Client: A tryptophan in a loop of my target, a Pseudomonas DUF2511 domain-containing protein, sits against my 87-residue minibinder.

The target sequence: MALTVCRKCKHQVVSNAKTCPNCGIKTPGARWYYLALTLAFLGITIWLLNSSESTNTAEPANTISKSEYGEKWPLTVDQVELACEPPTLITVKANGVTYALNGSARTHAKKYGWEDFEQIWRTDPASEAMGTSWKIPPTGLIAKGMELCKQA

The starting binder: GSHLFVQYFDDNSTIEIRRKSENKFEVKIYYNGKVKMIVEFSSREDFNEFVDFIQRKQLDSELSIEEFLEEIEKRFGKNPKVRIRRA

Computed backbone of the complex, before any changes:
Amino acid sequence: MALTVCRKCKHQVVSNAKTCPNCGIKTPGARWYYLALTLAFLGITIWLLNSSESTNTAEPANTISKSEYGEKWPLTVDQVELACEPPTLITVKANGVTYALNGSARTHAKKYGWEDFEQIWRTDPASEAMGTSWKIPPTGLIAKGMELCKQA
Amino acid sequence: GSHLFVQYFDDNSTIEIRRKSENKFEVKIYYNGKVKMIVEFSSREDFNEFVDFIQRKQLDSELSIEEFLEEIEKRFGKNPKVRIRRA
């Protein structure tokens, strides 16, 4: 095991130490070349972001999942990508299919080839006891979609 | 009886559904805690059609409460098995 000095307190530490035992800082063996590596990483990251417009696993922009949303999740799919076609057309995309979410989007759905939101709209189990198929209101998704429309 | 509460368009609107019997349903529409409309159904088919109609309308974020109530009257007001009362 190689020994080095802590970058903050200069106490001798093991080069792979996660925490300095003297001052408690993390990564006490970090060197000035980490600044050079971070600048190179920033350049590569910026280049990758400019090359990709779509959401990825590292930076999911408008992806909403059932696990993050909670019990009032209104969809039969576990995850969607939310989007706005300006000025007010809100859509969700799941499994390669784009659905018209709000009323204005449904009016234009034939023009854009969007599917009907009802195909993935979850029925409230309590409504089945009443002999109906009342759907869980997607008000939170619509509100978030309208925020995306404001950004366009 | 059984009932289901559904929030519609905003925090100020509530739809209360009460099943009075197997084929009799009562829907109360509230705005700001006050009843605005009561709709009574004597058939399950008309009630299910109303539920489908309302679900489609709740996706329209720009519809005012008065426009919503007018849409209900336009669609169901001539059906003799559906009784509508404004409050």

What surrounds that tryptophan?

Consultant: That is target Trp134, covered by binder Ile15 and Ile17 from strand 2 and Val51, Ile54 and Gln55 from helix 1. All structures and binding outcomes here are computed predictions rather than measurements.

Client: Assume Q55S is introduced. Is binding predicted to drop?

Consultant: No, it's predicted to stay level. Binder Gln55 packs against target Trp121, Trp134 and Lys135. Serine keeps only Lys135, so the other contacts seem dispensable here. The starting design remains the current lead.

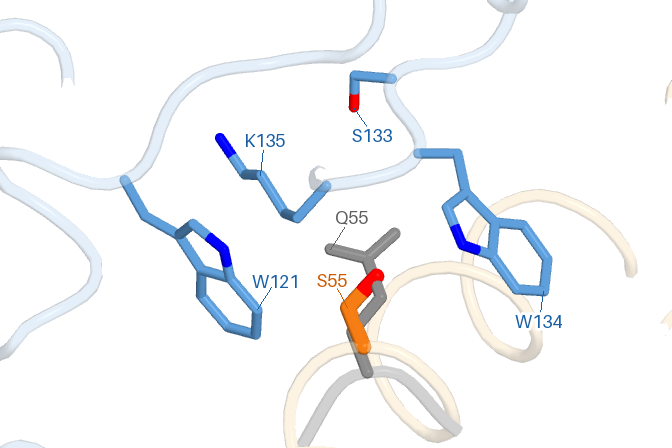
Q55S beside target Trp121, Trp134 and Lys135, with the old side chain gray, the new orange and target residues blue. Here and below, any dashes link polar atoms that lie close in one sampled model; the text counts only contacts that most of the models share.

Client: True or false: F25L strengthens binding.

Consultant: False; predicted binding is essentially unchanged. Binder Phe25, on strand 3, only grazes target Met130, so leucine gives up little by losing that contact. The swap isn't kept.

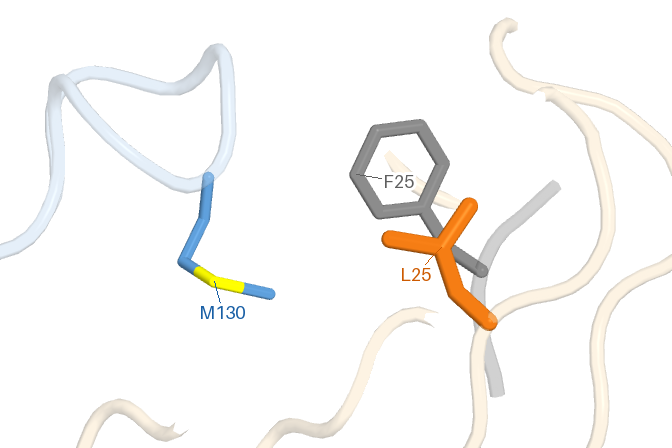
F25L near target Met130.

Client: Is Q55W likely to hurt the interaction?

Consultant: No, the prediction stays about the same. Tryptophan keeps glutamine's packing and hydrogen-bonds to target Lys135's backbone. However, binder Arg44 loses its bond to target Gly131, and binder Ile54 leaves target Trp134, perhaps cancelling the gain. The current lead stands.

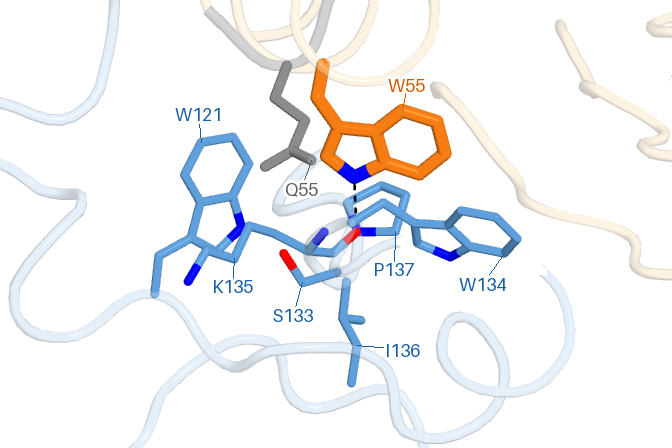
Q55W beside target Trp121, Trp134 and Lys135.

Client: Assume R56Q and E62L come together. Does predicted binding drop?

Consultant: No, it's predicted to hold level, and neither is kept. On helix 1, binder position 56 trades salt bridges with target Asp116 and Glu118 for a hydrogen bond to target Arg106, previously a like-charged neighbour. These effects may balance. Binder loop position 62 only brushes the target either way.

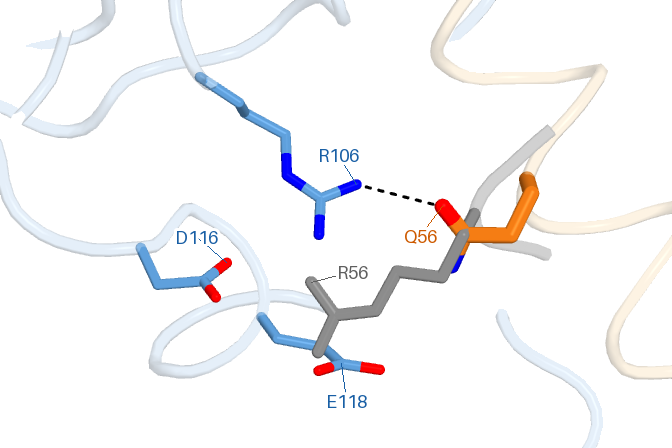
R56Q among target Arg106, Asp116 and Glu118.

Client: True or false: Q55N strengthens binding.

Consultant: True, predicted binding improves, and this variant becomes the current lead. Asparagine keeps target Trp121 and Lys135, releases Trp134, and hydrogen-bonds to the backbones of Ser133 and Lys135. Being one carbon shorter probably positions its amide better against that loop.

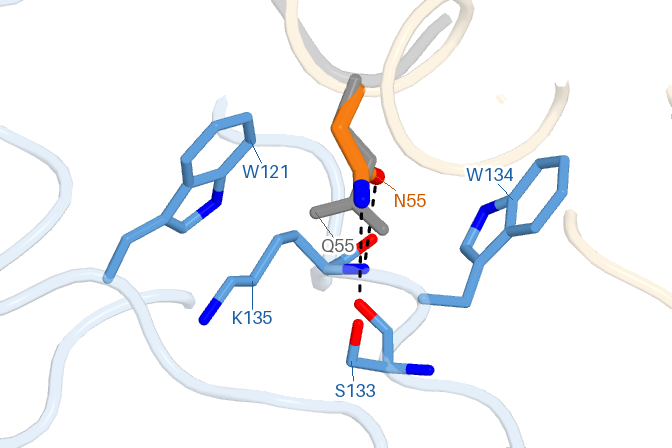
Q55N beside target Trp121, Ser133 and Lys135.

Client: Could you tell me whether R18H with L59F is likely to hurt?

Consultant: Yes, it's predicted to hurt badly, leaving no reliable pose. Binder Arg18, on strand 2, merely skims target Met130, whereas Leu59, on helix 1, nestles among target Asn102, Phe117, Trp121 and Pro138. Phenylalanine may crowd that pocket, though neither swap is isolated. Both are dropped.

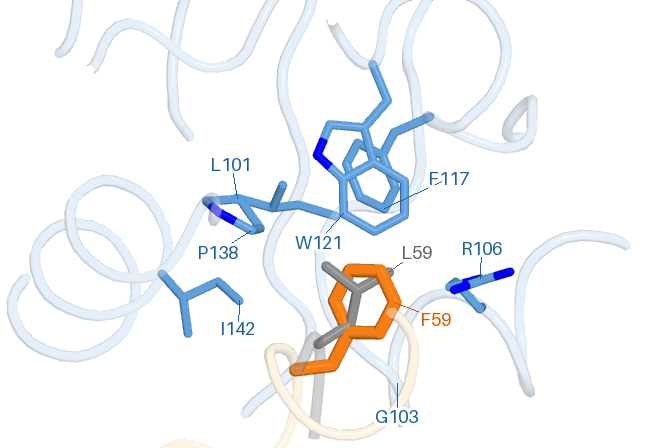
L59F among target Phe117, Trp121 and Pro138.

Client: Suppose N55S and L59I are introduced. Is binding predicted to fall?

Consultant: Yes, it's predicted to fall, with the binder's placement uncertain, so the current lead stays. Serine may miss asparagine's bonds, and isoleucine's branching near the backbone may fit leucine's pocket poorly. Either could be responsible.

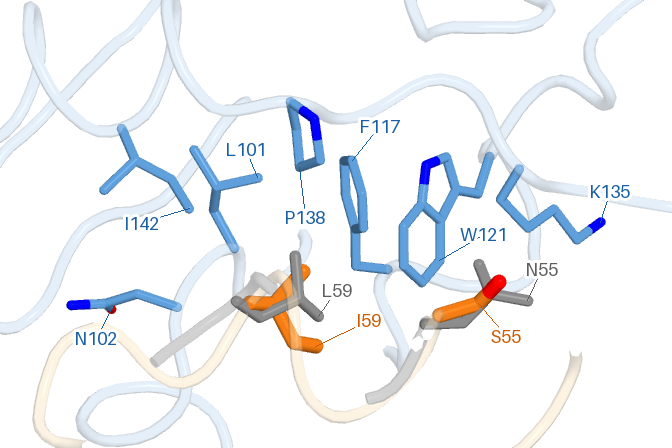
N55S and L59I near target Phe117, Trp121 and Lys135.

Client: True or false: L4I strengthens binding.

Consultant: False; modelled binding hardly changes, and the swap is set aside. On strand 1, either side chain just brushes target Met130. Binder Phe5 loses contact with target Ala126 at no evident cost.

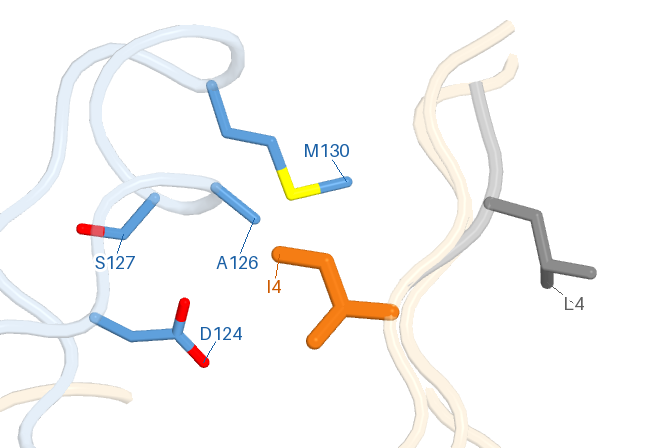
L4I near target Ala126 and Met130, with the old binder overlaid on the new pose.

Client: Is R18K likely to hurt the interaction?

Consultant: No, it's expected to stay the same. Lysine keeps the positive charge but loses a marginal touch on target Met130, while binder Phe5 leaves target Asp124, Ala126 and Trp134. The current lead keeps arginine.

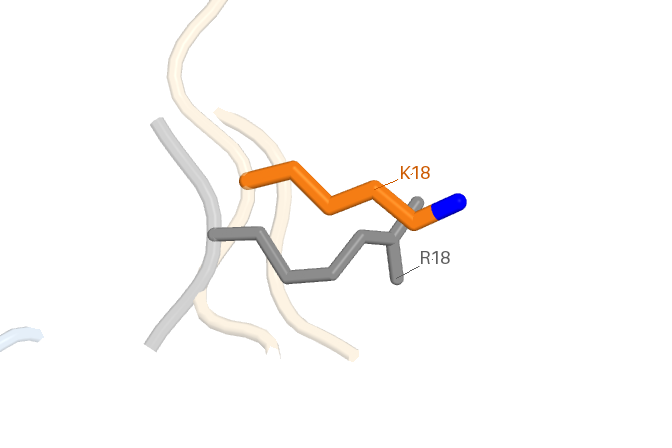
R18K, with no target residue close enough to draw.

Client: Assume L4F is introduced. Is binding predicted to drop?

Consultant: No, it's predicted to rise, and L4F joins Q55N in the current lead. Phenylalanine packs against target Ala126, Ser127, Met130 and Trp134, its ring apparently spanning a gap that leucine and isoleucine cannot. Binder Phe5 loses contacts, but binder Val6, Arg19 and Phe50 gain them with target Pro137, Met130 and Trp134, respectively.

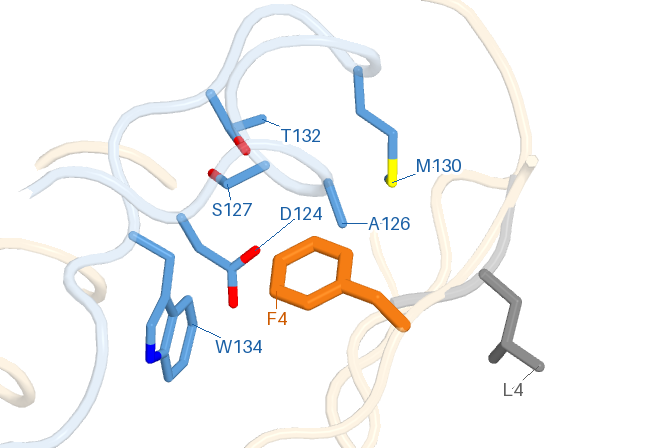
L4F near target Ala126, Ser127, Met130 and Trp134, with the old binder overlaid on the new pose.

Client: True or false: F50Y with N55W strengthens binding.

Consultant: False; predicted binding gets much weaker, and both are discarded. On helix 1, Tyr50 loses phenylalanine's contact with target Trp134, perhaps because its hydroxyl is awkward to bury. Binder Trp55 keeps asparagine's contacts and adds Trp134, but other contacts rearrange, with binder Ile54 leaving that ring. The blame can't be divided.

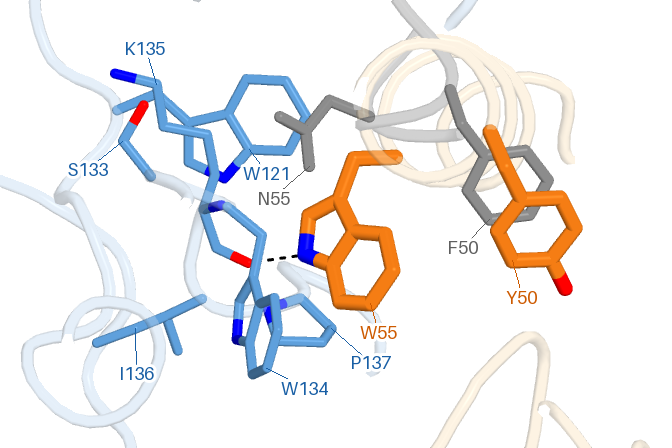
F50Y and N55W around target Trp121, Trp134 and Lys135.

Client: Could you say whether I17V is likely to hurt?

Consultant: No, predicted binding stays about the same. Valine is one carbon smaller yet still reaches target Trp134. The current lead is unchanged.

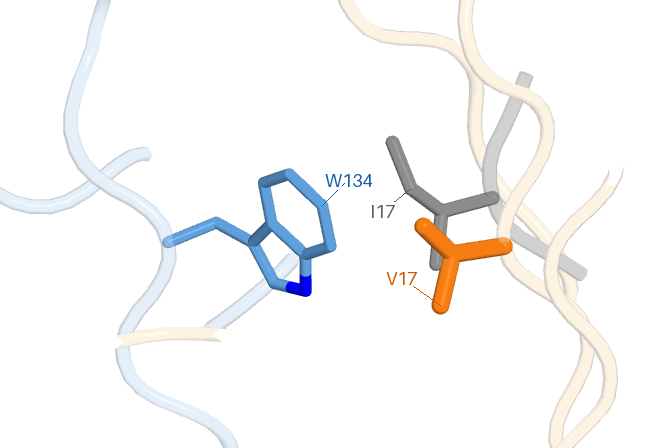
I17V beside target Trp134.

Client: Suppose V6L and L59D go in. Is binding predicted to drop?

Consultant: Yes, it's predicted to drop sharply, without a dependable pose, so neither stays. Aspartate puts a charge into leucine's largely nonpolar pocket, which is probably costly. Enlarging binder Val6, on strand 1, could also disturb its fit against target Trp134 and Pro137.

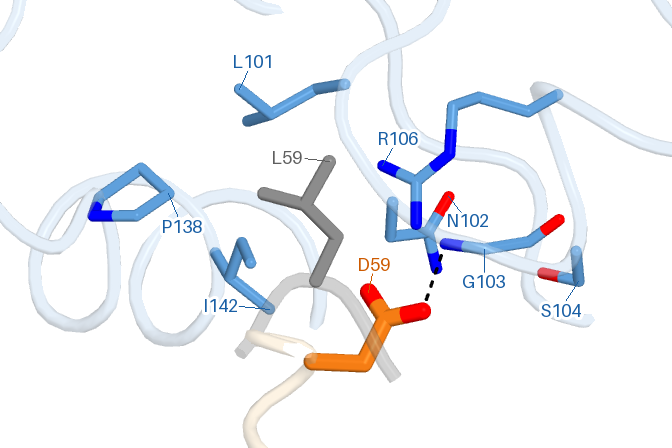
L59D among target Asn102, Arg106 and Pro138.

Client: True or false: Y8L strengthens binding.

Consultant: False; computed binding gets weaker, so tyrosine stays. Binder Tyr8, in a loop, scarcely touches target Thr139, while Leu8 hydrogen-bonds to it through the backbone. The contacts don't explain this loss.

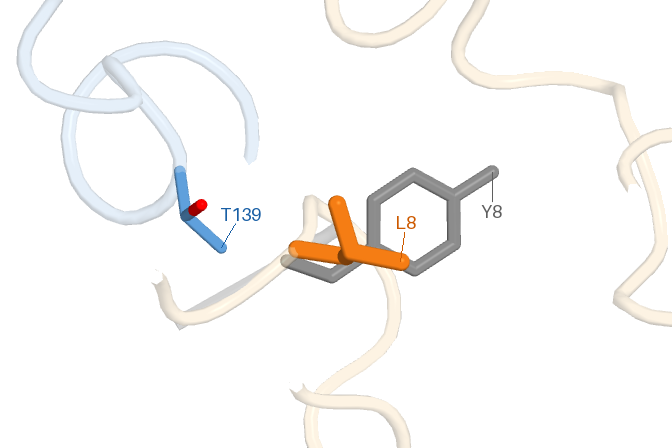
Y8L near target Thr139.

Client: Is I17V together with I65F likely to hurt?

Consultant: No, it's predicted to help, and both enter the current lead. Binder Val17 still meets target Trp134, and position 65, on helix 2, has no lasting target contact before or after. Binder Val51 gains packing against target Ser133, and binder Ser61 a hydrogen bond to target Asn102. Since I17V alone is neutral, Phe65 may adjust the binder's internal packing, possibly together with valine.

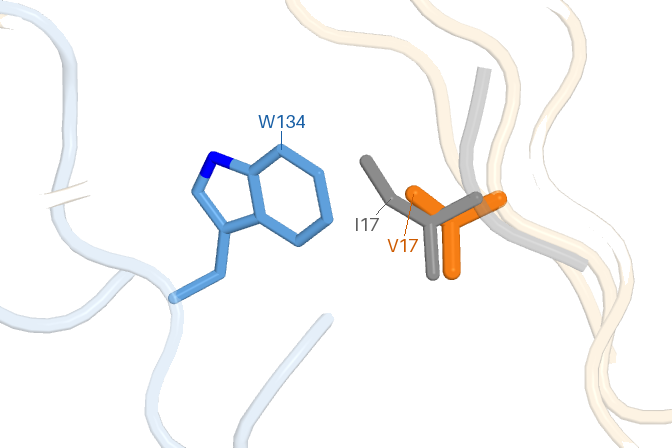
I17V next to target Trp134.

Client: Assume V6S and D10E are introduced. Does predicted binding drop?

Consultant: Yes, it's predicted to drop steeply, and neither is kept. Binder Ser6 loses valine's packing against target Trp134 and barely reaches Pro137, while binder Tyr8 loses its backbone bond to target Thr139. Binder loop position 10 has no stable target contact either way, making serine the likelier, though unproven, cause.

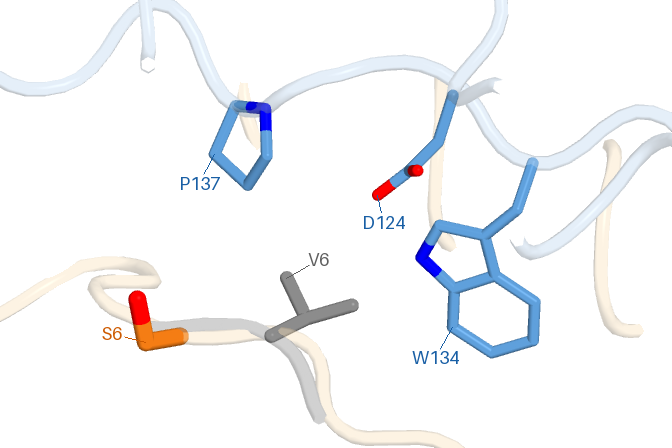
V6S near target Trp134 and Pro137.

Client: True or false: R56E with Q58L strengthens binding.

Consultant: False; predicted binding weakens, so both are dropped. Glutamate removes a like-charge pairing with target Arg106 but hardly touches it. Binder Leu58, on helix 1, keeps glutamine's packing against target Trp121 and Pro137. Binder Val6 loses target Trp134, which may contribute, but neither swap is isolated.

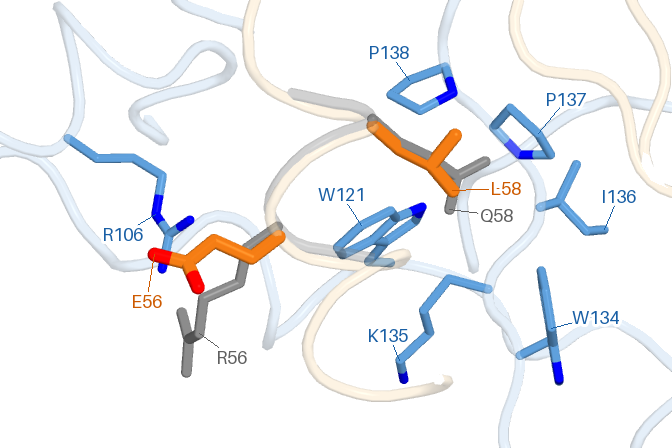
R56E and Q58L near target Arg106, Trp121 and Pro137.

Client: Which variant is best overall?

Consultant: The one carrying L4F, I17V, Q55N and I65F, predicted to bind far better than the start, with a confidently modelled interface.

Its sequence: GSHFFVQYFDDNSTIEVRRKSENKFEVKIYYNGKVKMIVEFSSREDFNEFVDFINRKQLDSELSFEEFLEEIEKRFGKNPKVRIRRA

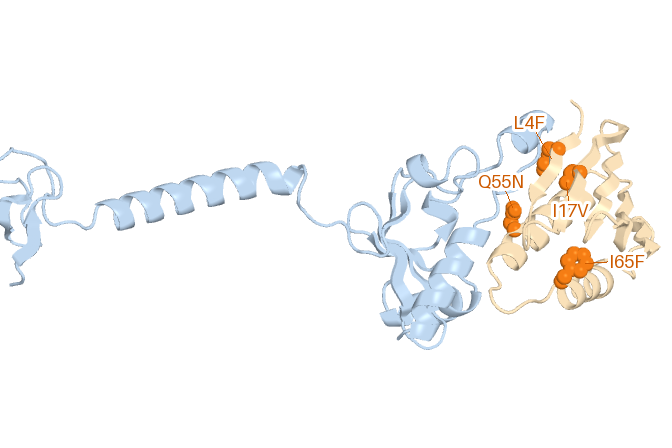
The final complex, with the target pale blue, the binder pale orange and changed side chains as orange spheres.

Client: What does this target want from a binder?

Consultant: The predictions favor a nonpolar cradle for target Trp134, built from binder Phe4, Val6, Ile15, Val17, Phe47, Phe50, Val51 and Ile54. An aromatic ring at binder position 4 also reaches the target helix bearing Ala126 and Met130. They favor asparagine's short amide at 55 for bonding to the target loop's backbone, and leucine at 59, which fits beside target Phe117, Trp121 and Pro138 and bonds backbone to backbone with Gly103. Away from the interface, they favor binder Phe65 in combination with Val17.

They disfavor leucine at binder position 8 and, judging only from paired swaps, serine at 6, tyrosine at 50 with tryptophan at 55, and phenylalanine, isoleucine or aspartate at 59. Neither variant that removes the like charge near target Arg106 improves predicted binding, so the predictions favor close nonpolar fit and backbone hydrogen bonds over adjusting that charge.